# Designing an antibody against a Ner winged helix-turn-helix domain

A protein surface rich in lysine and arginine poses a double problem. These side chains end in positive charges that need water or a polar partner, yet their long hydrocarbon stems can be buried against nonpolar groups. A binder has to accommodate both. Our target is a Ner winged helix-turn-helix DNA-binding domain-containing protein from Gammaproteobacteria, and our binder is an antibody Fv. Every structure and binding outcome here is a computational prediction, and none has been measured.

Target sequence: MEFEDIKQALRANGCSISIIARVLKKSHSAVRQTAMGTHTSKEIATAIAKAINKPIDIVFPQIAFYRQENKFQSKDAQEKYWQEQLAS

Starting heavy and light chains: VH: QVQLQESGPGLVKPSQTLSLTCTVSGYSITSRGLWNWIRQHPGKGLEWIGYIDYGGYTKYNPSLKSRVTISRDTSKNQFSLKLSSVTAADTAVYYCARSARYESYWGQGTLVTVSS VL: DVVMTQSPLSLPVTLGQPASISCRSSQSLVLLYGINGLEWFQQRPGQSPRLLIYGASNRASGVPDRFSGSGSGTDFTLKISRVEAEDVGVYYCYQVFSSSETFGQGTKLEIK

Predicted starting complex, target first:
Amino acid sequence: MEFEDIKQALRANGCSISIIARVLKKSHSAVRQTAMGTHTSKEIATAIAKAINKPIDIVFPQIAFYRQENKFQSKDAQEKYWQEQLAS
Amino acid sequence: QVQLQESGPGLVKPSQTLSLTCTVSGYSITSRGLWNWIRQHPGKGLEWIGYIDYGGYTKYNPSLKSRVTISRDTSKNQFSLKLSSVTAADTAVYYCARSARYESYWGQGTLVTVSS
Amino acid sequence: DVVMTQSPLSLPVTLGQPASISCRSSQSLVLLYGINGLEWFQQRPGQSPRLLIYGASNRASGVPDRFSGSGSGTDFTLKISRVEAEDVGVYYCYQVFSSSETFGQGTKLEIK
């Protein structure tokens, strides 16, 4: 979806870039840039997709990283991921 | 450890500007988080004043917005509150706080009294 | 503005017994599909507030599992499964959904 389409879909559902920023405790610019596709954040992109009730790969079709929702094929893979996220 | 400490005058005269600074240690204010000011009136509950985010965007409580400025000095790792035209109703304990998705860190609070 | 109404405002509880605190908002705090801006805070006597629950139902870091949050839309509940002496204090619900972020009035939890 284009950025203007995302903004309109959010507004139609009683949401906005600012609301997502407040709820996720992210900067306004980080959420806006994720909606524009110029910043990659799984957390923000997932929240945007949920807020407009569409699959993330429909909302952000050009970003292959988001299509890896099944990257945790095992419990071991999930634990390794979180170890890296929490260690940094 | 992330630590926040409020500083500023404990007594302010009516009609003057209340000015507080939060000094942050153990974490950069340009890293993730929303950097808040919250106050608590004597014997009453909490009131959110506003925040500055890690990108520099500000948001204020609409009831206070005309009198509030939140700013930061990234070189000193500090963020500040200015509340103009104070009255006795602005007497409160003032907290600075970092809020994140899974956790929050609060200063110990500083009492500011508005009195002649 | 979103008005946050807590009940009860005073809650005496026997040690080891459950406690339940209600929070009601004047507007829905639930975005479609489970994104919501409802948080719970604890303020122990003489201390700064502490985040307990975010997103209505998720425990913050280091919060004991005897604390749980539930609800959606306009009606939210904080539960303590077994009250301990250290749980004495004031509990606030807090909304980050609307253009103004607002606290409830607080509920004072006391051991009777």
């Amino acid at each position: 979806m284009e950025f203007e389409d995302i903004k309109q879909a959010l507004r139609a559902n009683g949401c906005s870039i600012s609301i997502i920023a407040r709820v996720l405790k992210k900067s306004h610019s980080a959420v806006r840039q994720t909606a524009m596709g110029t910043h990659t954040s799984k957390e923000i992109a997932t929240a945007i997709a949920k807020a407009i009730n569409k699959p993330i790969d429909i909302v952000f079709p050009q970003i292959a990283f988001y299509r890896q929702e099944n990257k945790f094929q095992s419990k071991d893979a999930q634990e390794k991921y979180w170890q890296e996220q929490l260690a940094s | 450890q992330v630590q926040l400490q409020e500083s500023g005058p404990g007594l302010v005269k009516p009609s003057q500007t209340l000015s507080l600074t939060c000094t942050v240690s153990g974490y950069s204010i340009t890293s993730r988080g929303l950097w808040n000011w919250i106050r608590q009136h004597p014997g009453k509950g909490l009131e959110w004043i506003g925040y500055i985010d890690y990108g520099g965007y500000t948001k204020y409580n609409p009831s206070l917005k005309s009198r509030v400025t939140i700013s930061r000095d990234t070189s000193k790792n500090q963020f500040s509150l200015k509340l103009s035209s104070v009255t006795a109703a602005d007497t409160a304990v003032y907290y600075c706080a970092r809020s994140a998705r899974y956790e929050s860190y609060w200063g110990q609070g500083t009492l500011v009294t508005v009195s002649s | 503005d979103v008005v946050m109404t807590q009940s009860p405002l005073s809650l005496p509880v026997t040690l080891g017994q459950p406690a339940s605190i209600s929070c009601r908002s004047s507007q829905s705090l639930v975005l479609l599909y489970g994104i919501n801006g409802l948080e719970w805070f604890q303020q122990r006597p003489g201390q700064s507030p502490r985040l307990l629950i975010y997103g209505a139902s998720n425990r913050a870091s280091g919060v004991p599992d005897r604390f749980s949050g539930s609800g959606s839309g306009t009606d939210f509940t904080l539960k303590i499964s077994r009250v301990e002496a250290e749980d004495v204090g004031v509990y606030y619900c807090y909304q980050v959904f609307s253009s103004s972020e607002t606290f409830g009035q607080g509920t004072k939890l006391e051991i009777k």

Residues are numbered sequentially along each chain, not by an antibody scheme. Binder residues are marked heavy or light. Each design is made from, and compared with, the current lead, which at first is the starting antibody.

## Design 1: heavy Y57R/R101S, light I35R/S98A

The variant with heavy Y57R/R101S and light I35R/S98A is predicted to bind much less tightly than the current lead. In the lead, heavy Y57 rests on target H28, and heavy R101 touches target L24 and hydrogen-bonds to the backbone of V23. Light I35 lies against target V23, A47, K50 and A51, while the backbone of light S98 bonds to target R22.

The variant has no reliable modelled pose, so its contacts are unknown. Putting arginine on a largely nonpolar patch beside a lysine is a plausible cost, but we cannot separate the four edits.

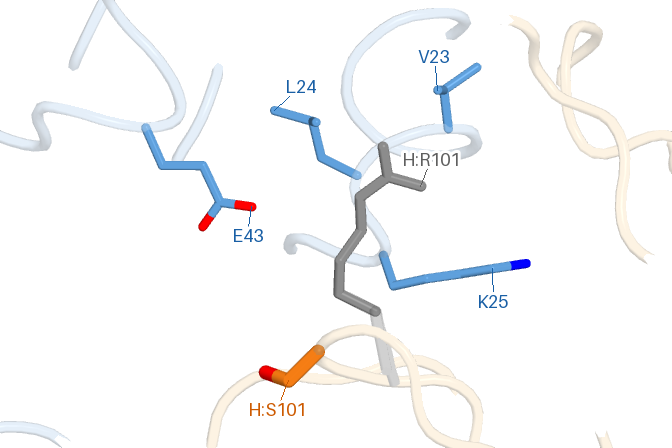
Heavy R101S overlaid on the earlier pose near target V23, L24, K25 and E43, with the old side chain gray, the new one orange and target residues blue. These views use one predicted model apiece and draw its polar contacts as dashes; some don't hold up in repeat predictions, and the text doesn't count them.

## Design 2: light L31P

With light L31P, the predicted hold on the target loosens. The leucine, in CDR-L1, contacts target C15 and I19, and the proline variant cannot be placed with confidence. Proline has less reach and restricts the backbone, so it may spoil either the hydrophobic contact or the loop's shape.

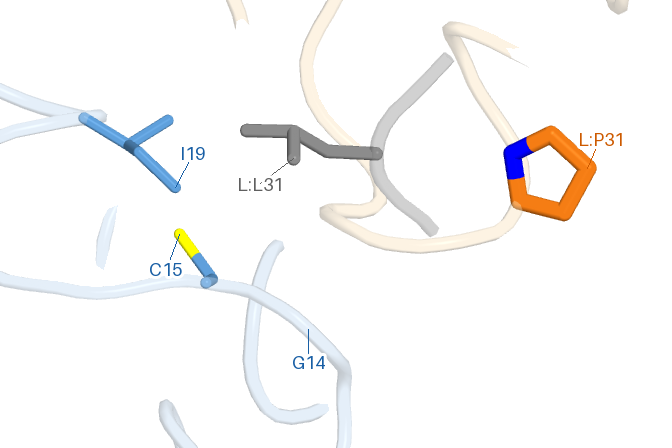
Light L31P overlaid on the earlier pose beside target G14, C15 and I19.

## Design 3: heavy R32N, light L32M/Y33R/I35F

Heavy R32N with light L32M/Y33R/I35F appears, in the prediction, to bind far less strongly than the current lead. Heavy R32 sits near the like charge of target K26, so neutralizing it seems chemically harmless. The other edits rebuild CDR-L1, where light L32 touches target N13, light Y33 meets K50 and hydrogen-bonds to N53, and light I35 covers the V23 patch. No dependable pose emerges. A new positive charge near target K50 or the extra bulk of phenylalanine could be responsible.

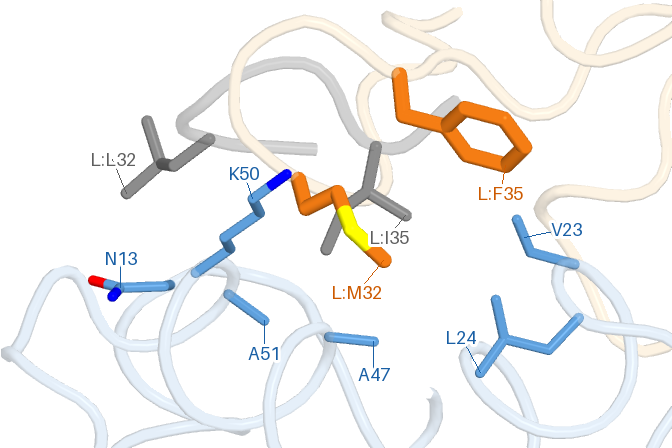
Light L32M/I35F overlaid on the earlier pose among target N13, V23, A47, K50 and A51.

## Design 4: heavy Y57F/S99P, light L31I

The heavy Y57F/S99P, light L31I variant is computed to bind much more weakly, and its position on the target is uncertain. Heavy Y57F removes a hydroxyl from the ring contacting target H28. Light L31I moves a branch point beside target C15 and I19. Heavy S99P constrains CDR-H3 where it meets target K25. Proline looks the most drastic change, though even conservative edits can disturb a close fit.

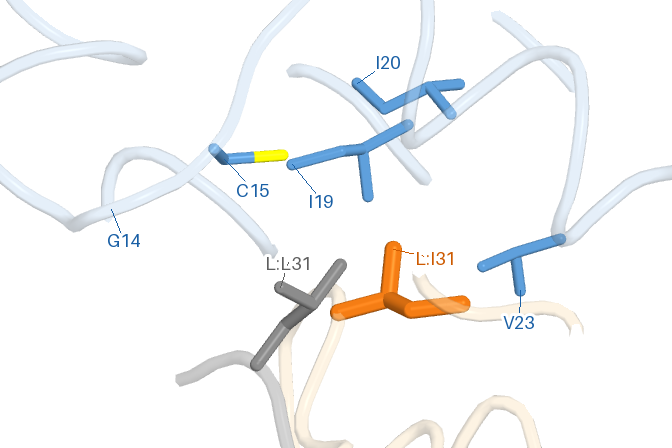
Light L31I overlaid on the earlier pose near target C15, I19, I20 and V23.

## Design 5: heavy R32G/K59Y, light S98Q

With heavy R32G/K59Y and light S98Q, the modelled grip tightens. Previously, heavy R32 lay near target K26 and heavy K59 against target R22, each pairing like charges. Neither replacement makes a persistent target contact. Light Q98 keeps the hydrogen bond to target R22, which uses the binder's backbone, while heavy R101 loses its bond to target V23.

Relief of electrostatic repulsion is a reasonable inference, although no edit is tested alone. All three are carried forward in the new lead.

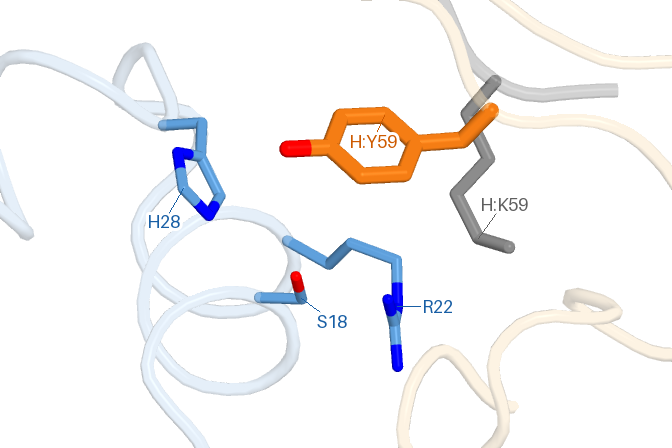
Heavy K59Y with target S18, R22 and H28.

## Design 6: heavy S99R

Heavy S99R seems to weaken predicted binding greatly, leaving no trustworthy pose. The serine lies against target K25, which also forms a salt bridge with light E39. Arginine probably brings both crowding and repulsion to this spot. Proline here also belonged to a weaker design, consistent with a need for a small residue that leaves the backbone free.

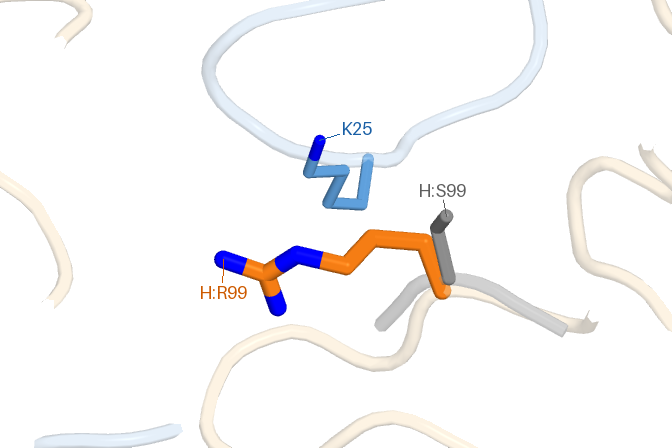
Heavy S99R overlaid on the earlier pose beside target K25.

## Design 7: heavy G33M/Y59F, light L32D

The variant carrying heavy G33M/Y59F and light L32D is expected to bind far less tightly than the current lead. Heavy G33 only grazes target K25, heavy Y59 has no lasting contact, and light L32 now touches target N13, K50 and A51. The model does not settle on a binding arrangement. Methionine may not fit in glycine's space, and aspartate may be costly to bury even with a lysine nearby.

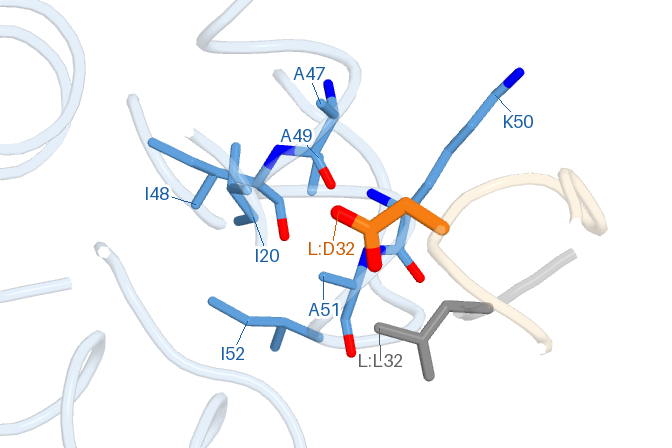
Light L32D overlaid on the earlier pose near target I20, A47, K50 and A51.

## Design 8: heavy L34N, light Y33I/S99W

With heavy L34N and light Y33I/S99W, the computed hold loosens sharply, and no clear pose remains. Heavy L34 offers nonpolar cover to target K25, a role less suited to asparagine. Light Y33 hydrogen-bonds to target N53, which an isoleucine side chain cannot do. Light S99 just brushes target R22, and tryptophan needs much more room. Any of these could contribute.

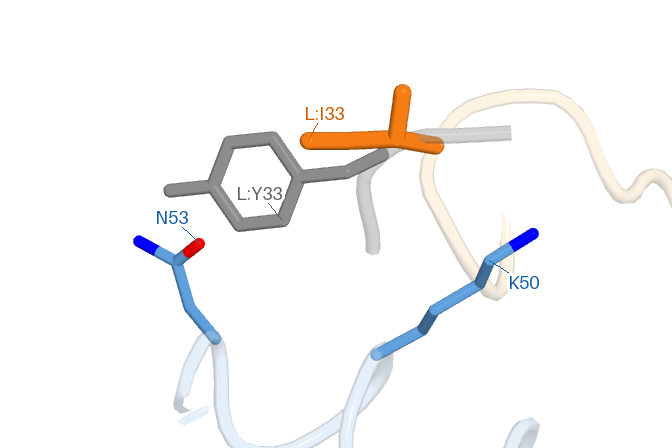
Light Y33I with target K50 and N53.

## Design 9: heavy Y54K

The prediction suggests that heavy Y54K binds far less strongly than the current lead. This CDR-H2 tyrosine lies along target K26 and S27 and hydrogen-bonds to the S27 backbone. The variant's placement is unresolved, but lysine likely gives up a broad contact surface while adding positive charge beside target K25 and K26.

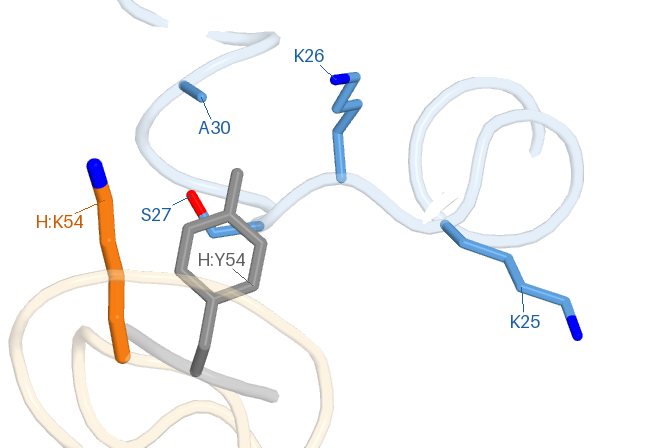
Heavy Y54K with target K25, K26, S27 and A30.

## Design 10: heavy G55Y

The heavy G55Y variant is predicted to bind much less tightly, again without a convincing pose. The glycine hardly reaches target S27, so lost contact explains little. Glycine can adopt backbone angles that other residues disfavor, and tyrosine may distort the CDR-H2 turn or crowd the target.

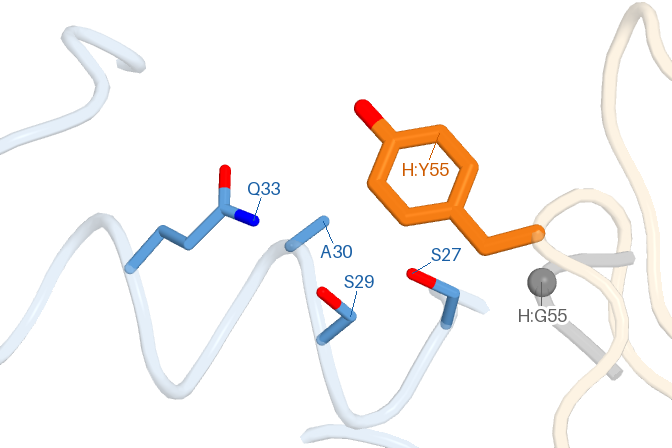
Heavy G55Y with target S27, S29, A30 and Q33.

## Design 11: light S99W

With light S99W alone, the predicted grip slackens greatly. The serine's marginal contact with target R22 gives way to no stable contact at all, and the pose shifts. Light L32 leaves target N13, light I35 leaves K50, and light V96 loses its backbone bond to R22. The large ring apparently disturbs the interface without contributing to it. This edit could by itself account for the outcome of design 8.

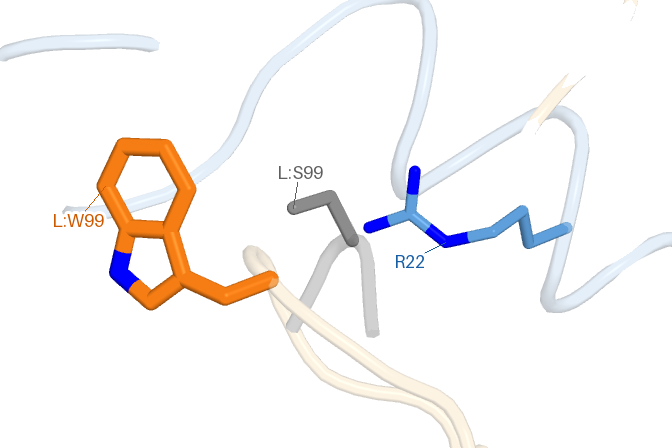
Light S99W with target R22.

## Design 12: heavy Y59D, light L32R/F97I/E101V

Heavy Y59D with light L32R/F97I/E101V appears far weaker in modelled binding, and its pose is undetermined. Heavy Y59 has no steady contact to lose. However, light F97 bonds to target R22 through its backbone, and light E101 lies against that arginine. Removing this acid may cost favorable electrostatics, while light L32R puts positive charge beside target K50. The individual effects remain unknown.

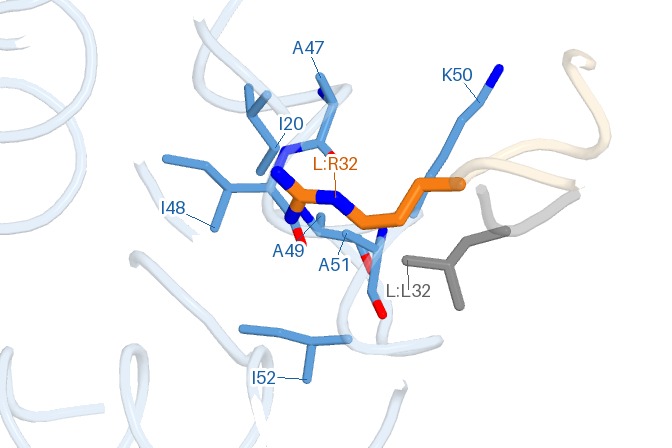
Light L32R overlaid on the earlier pose near target I20, A47, K50 and A51.

## Design 13: light L32W

The light L32W variant is predicted to bind more tightly than the current lead. Leucine touched target N13, K50 and A51, whereas tryptophan lies across A47, K50 and A51. The pose shifts, with light I35 giving up target A47 and K50, and light V96 no longer resting against R22.

Alanines leave room on a helix surface, and a broad ring can plausibly cover them along with a lysine stem. Methionine, aspartate and arginine lack that flat face, though each was tried only alongside other edits. Here the gain belongs to a single edit, and this design becomes the lead.

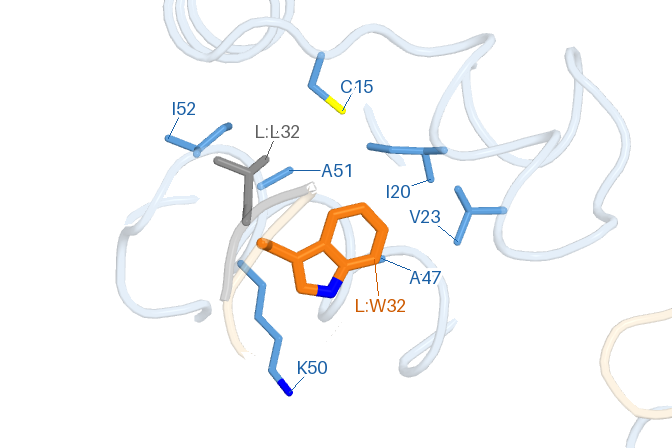
Light L32W with target V23, A47, K50 and A51.

## Design 14: heavy Y54S/Y102K, light V96I/Q98S

With heavy Y54S/Y102K and light V96I/Q98S, the expected hold loosens drastically, and the complex cannot be modelled reliably. The heavy edits remove aromatic rings from target K26 and S27 and from target Q83. Light V96 touches target V23, and both it and light Q98 make backbone bonds to R22. Given design 9, losing heavy Y54 is a likely contributor, though it is not isolated here.

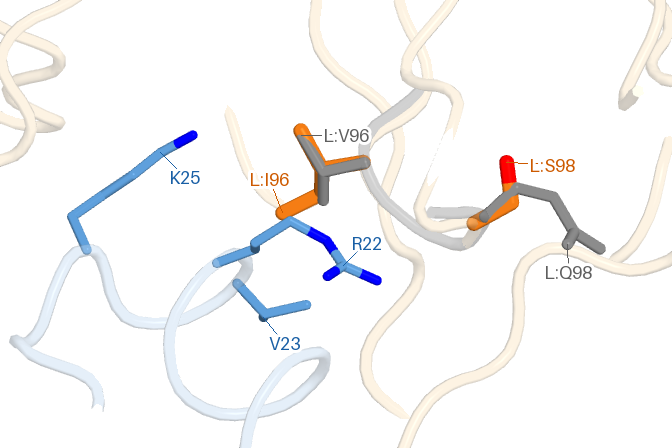
Light V96I/Q98S overlaid on the earlier pose near target R22, V23 and K25.

## Design 15: heavy A100G

Heavy A100G seems to bind less strongly in the prediction. Alanine and glycine both make only glancing contact with target K25. Elsewhere, light V96 regains contact with target R22, but light F97 loses its backbone bond to it. The local contacts do not explain the decline, which may reflect a subtle change in CDR-H3.

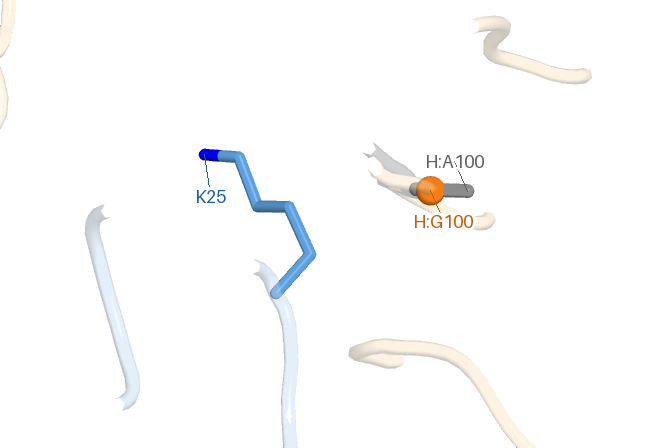
Heavy A100G with target K25.

## Design 16: heavy Y51M

The heavy Y51M variant is computed to bind far less tightly and has no well-defined pose. The tyrosine lies against target R22. Aromatic rings suit arginine's flat, charged end, and flexible methionine is probably a poor substitute.

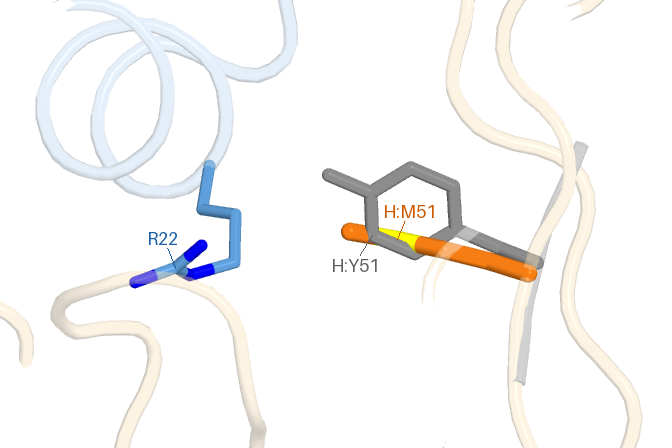
Heavy Y51M overlaid on the earlier pose beside target R22.

## Design 17: heavy G33A/A100G/E103D, light G37A

With heavy G33A/A100G/E103D and light G37A, the predicted hold tightens. Heavy positions 33 and 100 still only skim target K25, heavy 103 stays without a steady contact, and light A37 newly grazes target V23. Heavy Y59 loses a hydrogen bond and contact it had acquired with target R22, and light V96 leaves V23.

These contacts do not explain the gain. Heavy A100G was unfavorable alone, so its companions either outweigh it or change its effect. All four edits are kept.

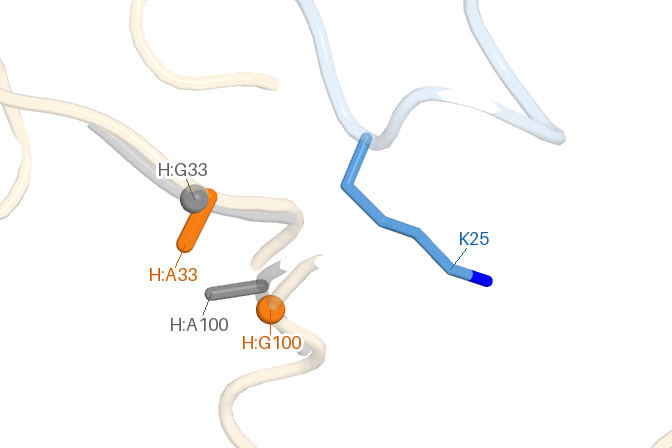
Heavy G33A/A100G with target K25.

## What this target asks of a binder

Design 17 is the best overall and is predicted to bind far better than the start, with a confidently modelled interface. It carries heavy R32G/G33A/K59Y/A100G/E103D and light L32W/G37A/S98Q.

Final heavy and light chains: VH: QVQLQESGPGLVKPSQTLSLTCTVSGYSITSGALWNWIRQHPGKGLEWIGYIDYGGYTYYNPSLKSRVTISRDTSKNQFSLKLSSVTAADTAVYYCARSGRYDSYWGQGTLVTVSS VL: DVVMTQSPLSLPVTLGQPASISCRSSQSLVLWYGINALEWFQQRPGQSPRLLIYGASNRASGVPDRFSGSGSGTDFTLKISRVEAEDVGVYYCYQVFQSSETFGQGTKLEIK

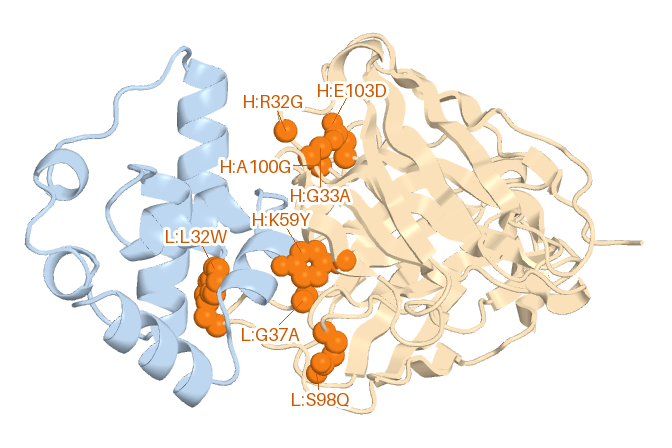
The final complex, with the target pale blue, the binder pale orange and side chains that differ from the start as orange spheres.

The predictions favor an interface built around target R22 and K25. Target R22 meets the ring of heavy Y51, the acid of light E101 and the backbone of light V96, F97 and Q98. Target K25 takes nonpolar cover from heavy L34, a small neighbor at heavy S99 and a salt bridge from light E39. Next to it, heavy Y54 and D53 hydrogen-bond to the backbone of target S27 and H28.

Hydrophobic side chains suit the adjoining helices: light L31 on target I19 and V23, and especially light W32 across A47, K50 and A51. In the final model, heavy Y59 also bonds to target S18, and heavy R101 pairs with target E84, showing that positive charge can fit where it has an acidic partner.

The predictions argue against positive charge near target R22, K25 and K26, against proline at light 31, and against bulky side chains at heavy 55, heavy 99 or light 99. They favor keeping the tyrosines at heavy 51 and 54 and adding aromatic surface at light 32.